Engineer: The target is a bacterial M4 family metallopeptidase, with this sequence: FVALMPGIHCSCDNAFWNGEQMVFGDGDGEIFNRFTIAIDVVGHELTHGVTERTANLIYRGQSGALNESLSDVFGVLIKQYALRQTASEADWIIGAGLLMPDIKGVGLRSMQTPGTAYDDPALGKDPQSPTMAGYIDTQEDDGGVHYNSGIPNHAFYRAAVAIGGAAWEKTGRIWYRALIGGELAASADFATFAGLTVSVASADYGVGSSESKMVQQAWRDVGVLA

The starting binder is a nanobody: QVQLQESGGGLVQAGGSLRLSCAASGRIFSDLAMGWFRQAPGKEREFVTAIAWSGGSTNYADSVKGRFTISRDNAKNTAYLQMNSLKPEDTAVYYCAGSLFPNPTLERLYLYWGQGTQVTVSS

Predicted starting complex, target first:
């Protein structure tokens, strides 16, 4: 898991599929024993462990939706890394291939077009929205943590495509450093996280850099920043 | 690795009640919709009920509406099925299952399965 993100401290530069499970070397030898589970779903679950040990975002409301979004972001980055895809080549679908052909859908969630992953009588319609205009204020789902994660997901997608290249190299590094850097409060909302990602991009690439401007614009595009 | 374990099955007379529990291992529980399916002898496994990731939204098969109630306690990683007004037709092996989708009714959309617990309703 950790070795797939540049600049992360880990001895796990080996990840492989042995025909039944994905094997990761992260220093503790975790083995995932589900032949049909997509690698991005595995990455999503592992990222919950990272979040719990770092920012420990409260699993409710906007902080919970950020918690979910970070798991999707790093899940999809692990998939892109394994497939050697650039941001423009990737499908940005979480759980692609989990649906049988007779189910109308492409996966669990779309970061490129939140709300479009499925629409089938057996599943209902994907409830996510790409922007704050569609923010769901609810007590369900721990305050909408799976519903509203589409908004920061879409911001990551937009930043990654604008910056270009392999999404894990710059955009993923910015998000990872925002998560683990010690400045993200467990109660952070979308705007707090957005501001932190702009600050990290400025620190890494320069105040006024194209990278920092593209991260800021991505959050403006989804309605989190003004 | 997710493990699901049912408990609470048994023999009960018609009109009686049982409460089934489904305990999940691991922190993935909050990402799972939880469902109950049942299989009577010689029949296909059928959907009984489901509850969305963190509660609130539920689905029930028509045959159990008003009699069965699904609930979940995310702090205990446990889903529950309260079965009231039981009928001999409810006799089956009951399975709990977990799905990454919000609230599906088709069994092929459930990725994680328990081993089942027998419920027998006598006349």

How does it sit?

Analyst: All three CDR loops take part; numbering is sequential along each chain, not an antibody scheme. In CDR1, Arg27 and Ile28 rest against the target's helical His48 and Glu45, while Asp31 hydrogen-bonds to the target's His44, His48, Tyr59 and His146. In CDR2, Trp53 and Ser54 meet the target loop around Asp141. CDR3 covers a largely hydrophobic patch that includes the target's Leu99, Leu108, Tyr118 and Leu123. Every structure and outcome here is a computed prediction, with no assay behind it.

Engineer: The binder's Leu106, in CDR3, lies against the target's Ala122. If we introduce Leu106Ile, should we expect an improvement?

Analyst: No, expect no meaningful change. Isoleucine touches the same alanine, so this small hydrophobic contact seems indifferent to where the side chain branches. The starting design remains the incumbent, our best so far.

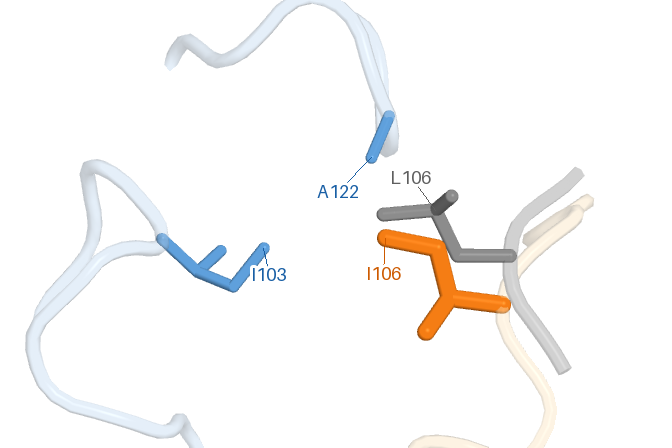
Leu106Ile near the target's Ile103 and Ala122, with the old side chain gray, the new one orange and target residues blue. In every panel, a dashed line is a polar contact in that particular model; only those that persist from model to model count as bonds in the text.

Engineer: Arg108, also in CDR3, leans on the target's Met100 and forms a salt bridge with its Asp102. Could Arg108Ile weaken the interaction?

Analyst: Yes, it likely does. The mutant has no reliable modelled position, so I can't describe new contacts. Isoleucine is short and uncharged, and losing the pairing with Asp102 is a plausible cause. Arg108 stays.

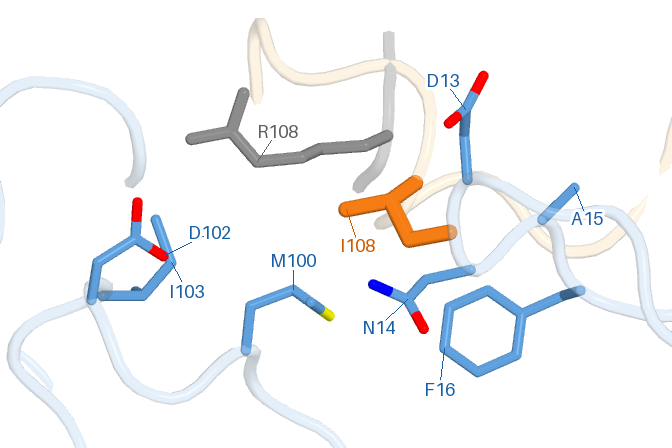
Arg108Ile, with target residues including Met100, Asp102 and Ile103.

Engineer: In CDR1, Ile28 sits against the target's Glu45. Any binding penalty from Ile28Thr?

Analyst: None predicted, and no bonus either. Threonine still touches Glu45. It branches like isoleucine, which may be enough here despite its smaller size and polar hydroxyl. The incumbent is unchanged.

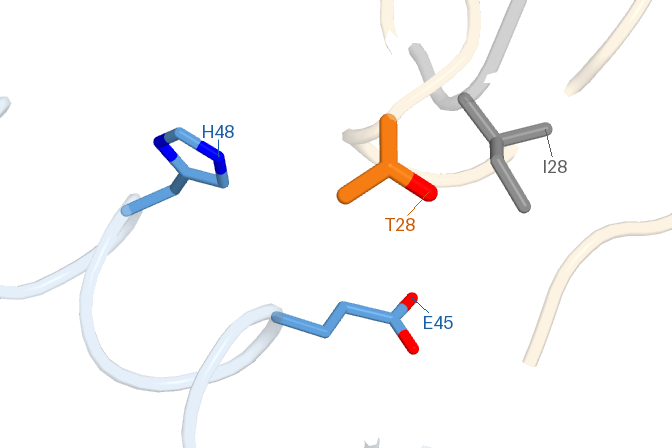
Ile28Thr beside the target's Glu45 and His48.

Engineer: Leu111 in CDR3 has no consistent contact with the target. What's the likely effect of Leu111Asn?

Analyst: Likely no real change, which would fit a residue contributing little to this interface. The mutant's placement is uncertain, though, so it is weak evidence that a polar side chain is welcome. The leucine remains.

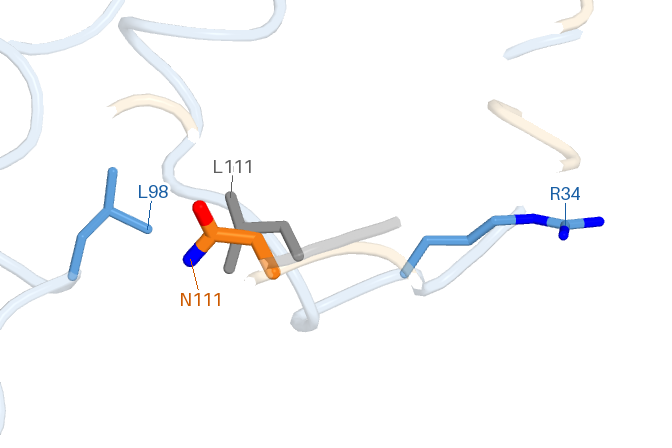
Leu111Asn near the target's Arg34 and Leu98.

Engineer: The binder's Phe101, in CDR3, nestles among the target's Leu99, Gly107, Leu108, Tyr118 and Leu123. Good or bad for binding: Phe101Trp?

Analyst: Good, by prediction. Tryptophan keeps those contacts, reaches the target's Leu98 as well, and hydrogen-bonds to the backbone of Gly107. The larger ring probably fills the hydrophobic pocket more completely, and its NH offers a donor that phenylalanine lacks. This mutant becomes the incumbent.

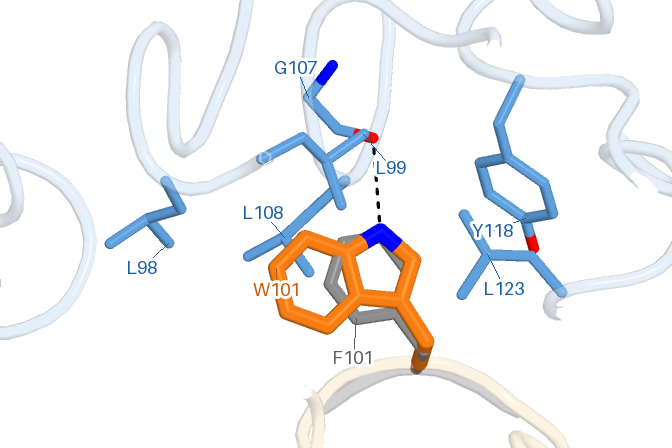
Phe101Trp among the target's Leu98, Leu99, Gly107, Leu108, Tyr118 and Leu123.

Engineer: In that design, Asp31 of CDR1 hydrogen-bonds to the target's His44, Tyr59 and His146, but lies close to the like-charged Glu68. Up, down or flat: how does Asp31Arg affect binding?

Analyst: Down, in the prediction, and no dependable arrangement emerges for the complex. A positive charge might seem suited to a nearby glutamate, but arginine is much longer, and its side chain donates hydrogen bonds where aspartate accepts them. I infer that the existing network matters more than relieving the repulsion. Asp31 stays.

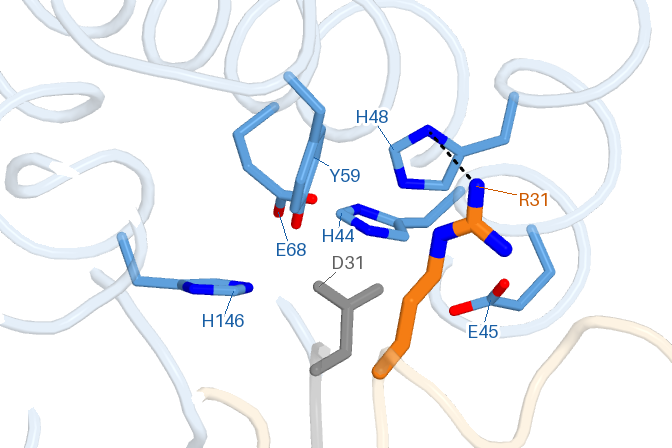
Asp31Arg, with the target's His44, Glu45, His48, Tyr59, Glu68 and His146.

Engineer: Arg108 in the incumbent contacts the target's Met100, pairs with Asp102, and makes a backbone hydrogen bond to Arg34. If we introduce Arg108Phe, should we expect an improvement?

Analyst: No, expect a decline. This mutant can't be placed with confidence either. An aromatic ring could in principle suit methionine, but like isoleucine it offers aspartate no charge. Both results suggest that hydrophobic bulk can't replace the salt bridge, so the arginine is retained.

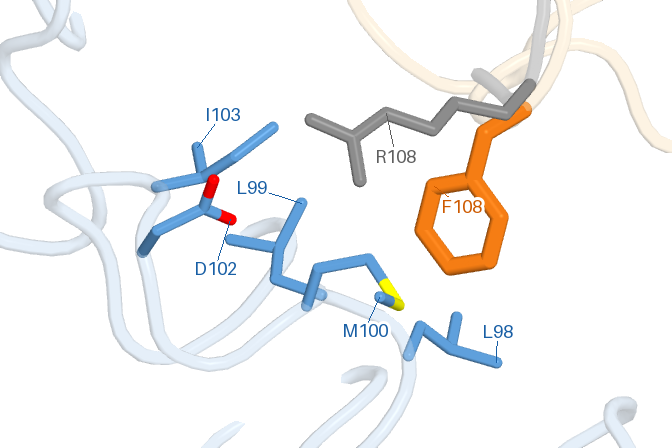
Arg108Phe, with target residues including Leu99, Met100 and Asp102.

Engineer: With Trp101 in place, the binder's Ile28 still touches the target's Glu45. Could Ile28Thr weaken the interaction on this background?

Analyst: Unlikely; predicted binding stays similar. Threonine again preserves the Glu45 contact, so the change in CDR3 doesn't appear to alter what this position needs. The incumbent keeps isoleucine.

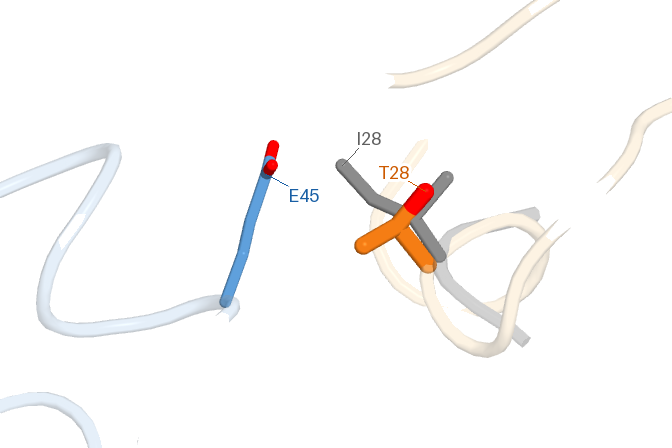
Ile28Thr next to the target's Glu45.

Engineer: In CDR2, Ser54 rests on the target's Asp141, with a hydrogen bond between their backbones, and also hydrogen-bonds to the target's Tyr147. Any penalty from Ser54Arg?

Analyst: None; it's a large predicted bonus. Arginine gives up those hydrogen bonds but lies along the target's Tyr59, Asp141 and Asp142, forming a salt bridge with Asp142. A long, positive side chain plausibly suits this acidic loop much better than serine.

CDR1 also gains contacts: Arg27 now touches the target's Gly49, and Ile28 makes a backbone hydrogen bond to Glu45. Some of the benefit may therefore come from the binder settling differently. The new incumbent is Ser54Arg/Phe101Trp.

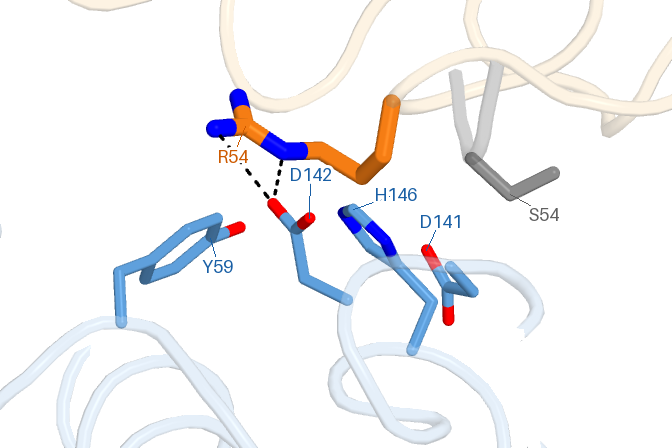
Ser54Arg by the target's Tyr59, Asp141, Asp142 and His146, with the old binder superimposed on the new pose.

Engineer: So Ile28 now both presses on the target's Glu45 and bonds to it through the backbone. What's the likely effect of Ile28Thr here?

Analyst: Likely a loss in binding. Threonine still touches Glu45, but the hydrogen bond is absent. Any residue here has a backbone, so the effect is presumably indirect: isoleucine may hold the loop in a position that matters only once Arg54 is present. A mutation that looks neutral on one background can be costly on another. Ile28 stays.

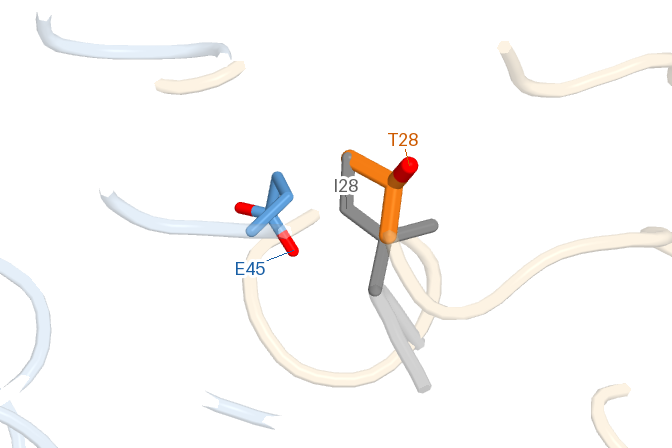
Ile28Thr alongside the target's Glu45.

Engineer: Pro102 in CDR3 lies against the target's Tyr118. Good or bad for binding: Pro102Arg?

Analyst: Good, as modelled. Arginine trades the Tyr118 contact for a salt bridge with the target's Glu140 and a hydrogen bond to its Tyr147. Glu140 belongs to the same acidic loop that Arg54 engages, so complementary charge is again the likely reason. The incumbent becomes Ser54Arg/Phe101Trp/Pro102Arg.

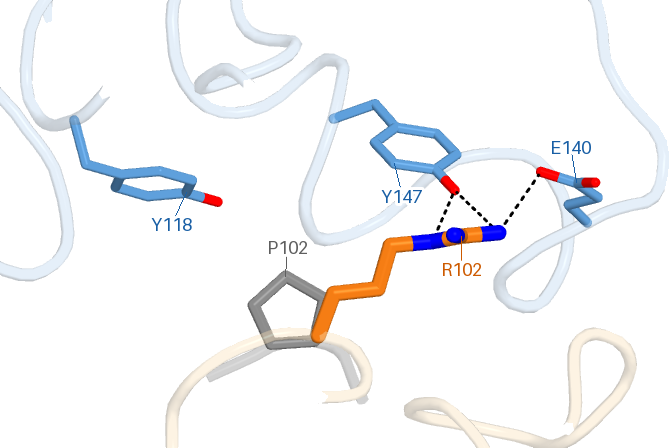
Pro102Arg, with the target's Tyr118, Glu140 and Tyr147.

Engineer: Nearby in CDR3, Leu100 fits against the target's Val41 and Leu108. Up, down or flat for Leu100Phe?

Analyst: Down, computationally. Phenylalanine touches the same residues, while elsewhere the binder's Arg54 picks up the target's His146 and its Arg27 loses Gly49. Those contacts don't clearly explain the decline. The rigid ring may nudge the binder out of place without reaching any new partner itself. Leu100 is kept.

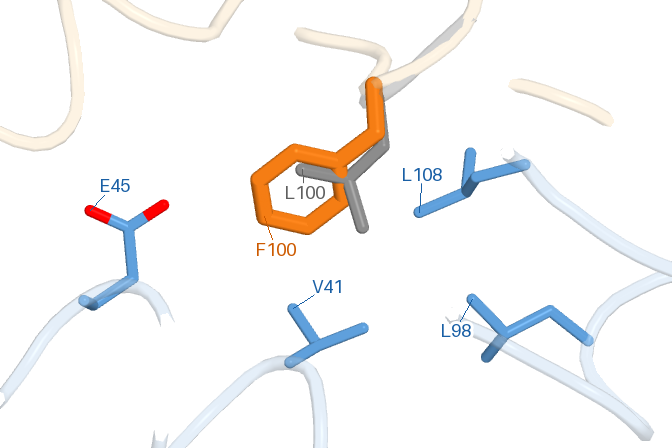
Leu100Phe among the target's Val41, Glu45, Leu98 and Leu108.

Engineer: The binder's Arg54 lies along the target's Tyr59, Asp141 and Asp142, with a salt bridge to Asp142. If we introduce Arg54Ser now that Arg102 is present, should we expect an improvement?

Analyst: No, expect a large decline. Serine touches only Asp141. The binder's Trp53 gains contact with Asp141, its Arg108 with Met100, and its Asp31 is no longer close to the like-charged Glu45, yet these don't compensate. The reversal supports Arg54 as a major contributor, whose role Arg102 apparently can't take over. The incumbent stands.

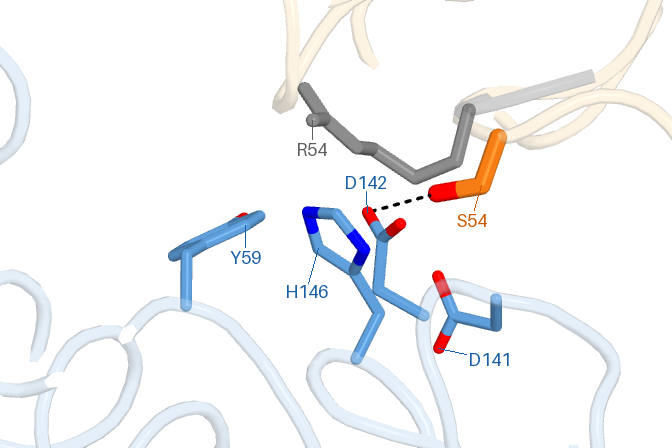
Arg54Ser beside the target's Tyr59, Asp141, Asp142 and His146.

Engineer: In the incumbent, Asp31 hydrogen-bonds to the target's His44, His48, Tyr59 and His146, with both Glu45 and Glu68 close by. Could Asp31Arg weaken the interaction?

Analyst: Yes, it likely weakens it greatly. Once more the mutant has no trustworthy placement, so the reason is an inference: this histidine-lined site seems to need a compact hydrogen-bond acceptor. Nearby acidic residues alone don't make a good place for arginine. Asp31 remains.

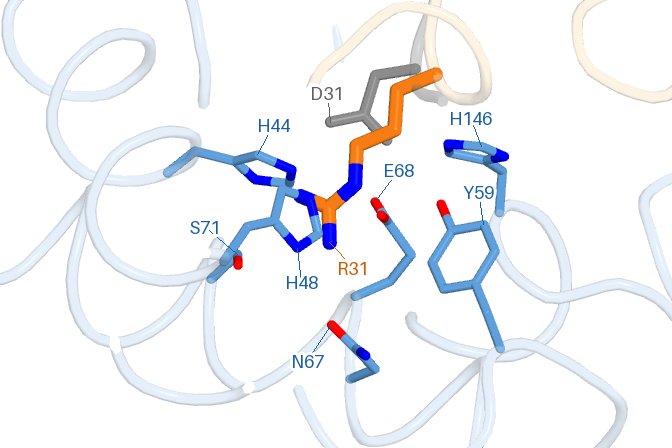
Asp31Arg superimposed on the earlier design's pose, with target residues including His44, His48, Tyr59, Glu68 and His146.

Engineer: Which design comes out best overall?

Analyst: Ser54Arg/Phe101Trp/Pro102Arg, which has a confidently modelled interface and is predicted to bind far better than the start. Its sequence is: QVQLQESGGGLVQAGGSLRLSCAASGRIFSDLAMGWFRQAPGKEREFVTAIAWRGGSTNYADSVKGRFTISRDNAKNTAYLQMNSLKPEDTAVYYCAGSLWRNPTLERLYLYWGQGTQVTVSS

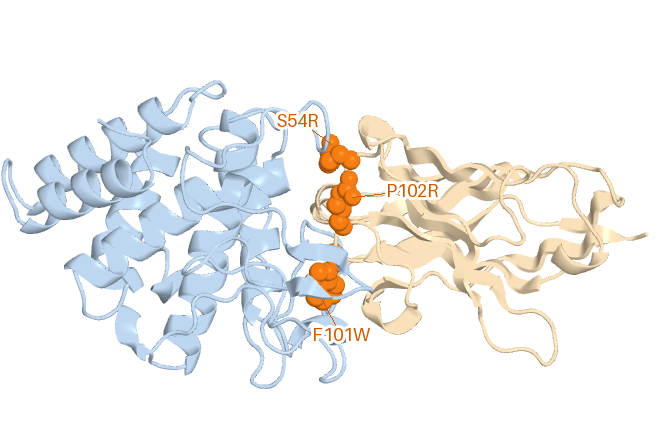
The whole final complex, with the target pale blue, the binder pale orange and the side chains that differ from the start as orange spheres.

Engineer: What does this target want from a binder?

Analyst: The predictions favor long, positive side chains facing its exposed acidic loops: the binder's Arg54 at Asp142 above all, with Arg102 at Glu140 and Arg108 at Asp102. They favor tryptophan at binder position 101, filling the leucine-rich pocket and bonding to the target's Gly107 backbone, and aspartate at 31, among the target's histidines and Tyr59.

Leucine is preferred at 100, as is isoleucine at 28 once Arg54 is present. Position 106 accepts leucine or isoleucine. Position 111 is less certain, since its one mutation precedes the final design, where the leucine touches the target's Leu98.

The predictions argue against arginine at 31, serine at 54, phenylalanine at 100, hydrophobic replacements at 108, and threonine at 28 alongside Arg54.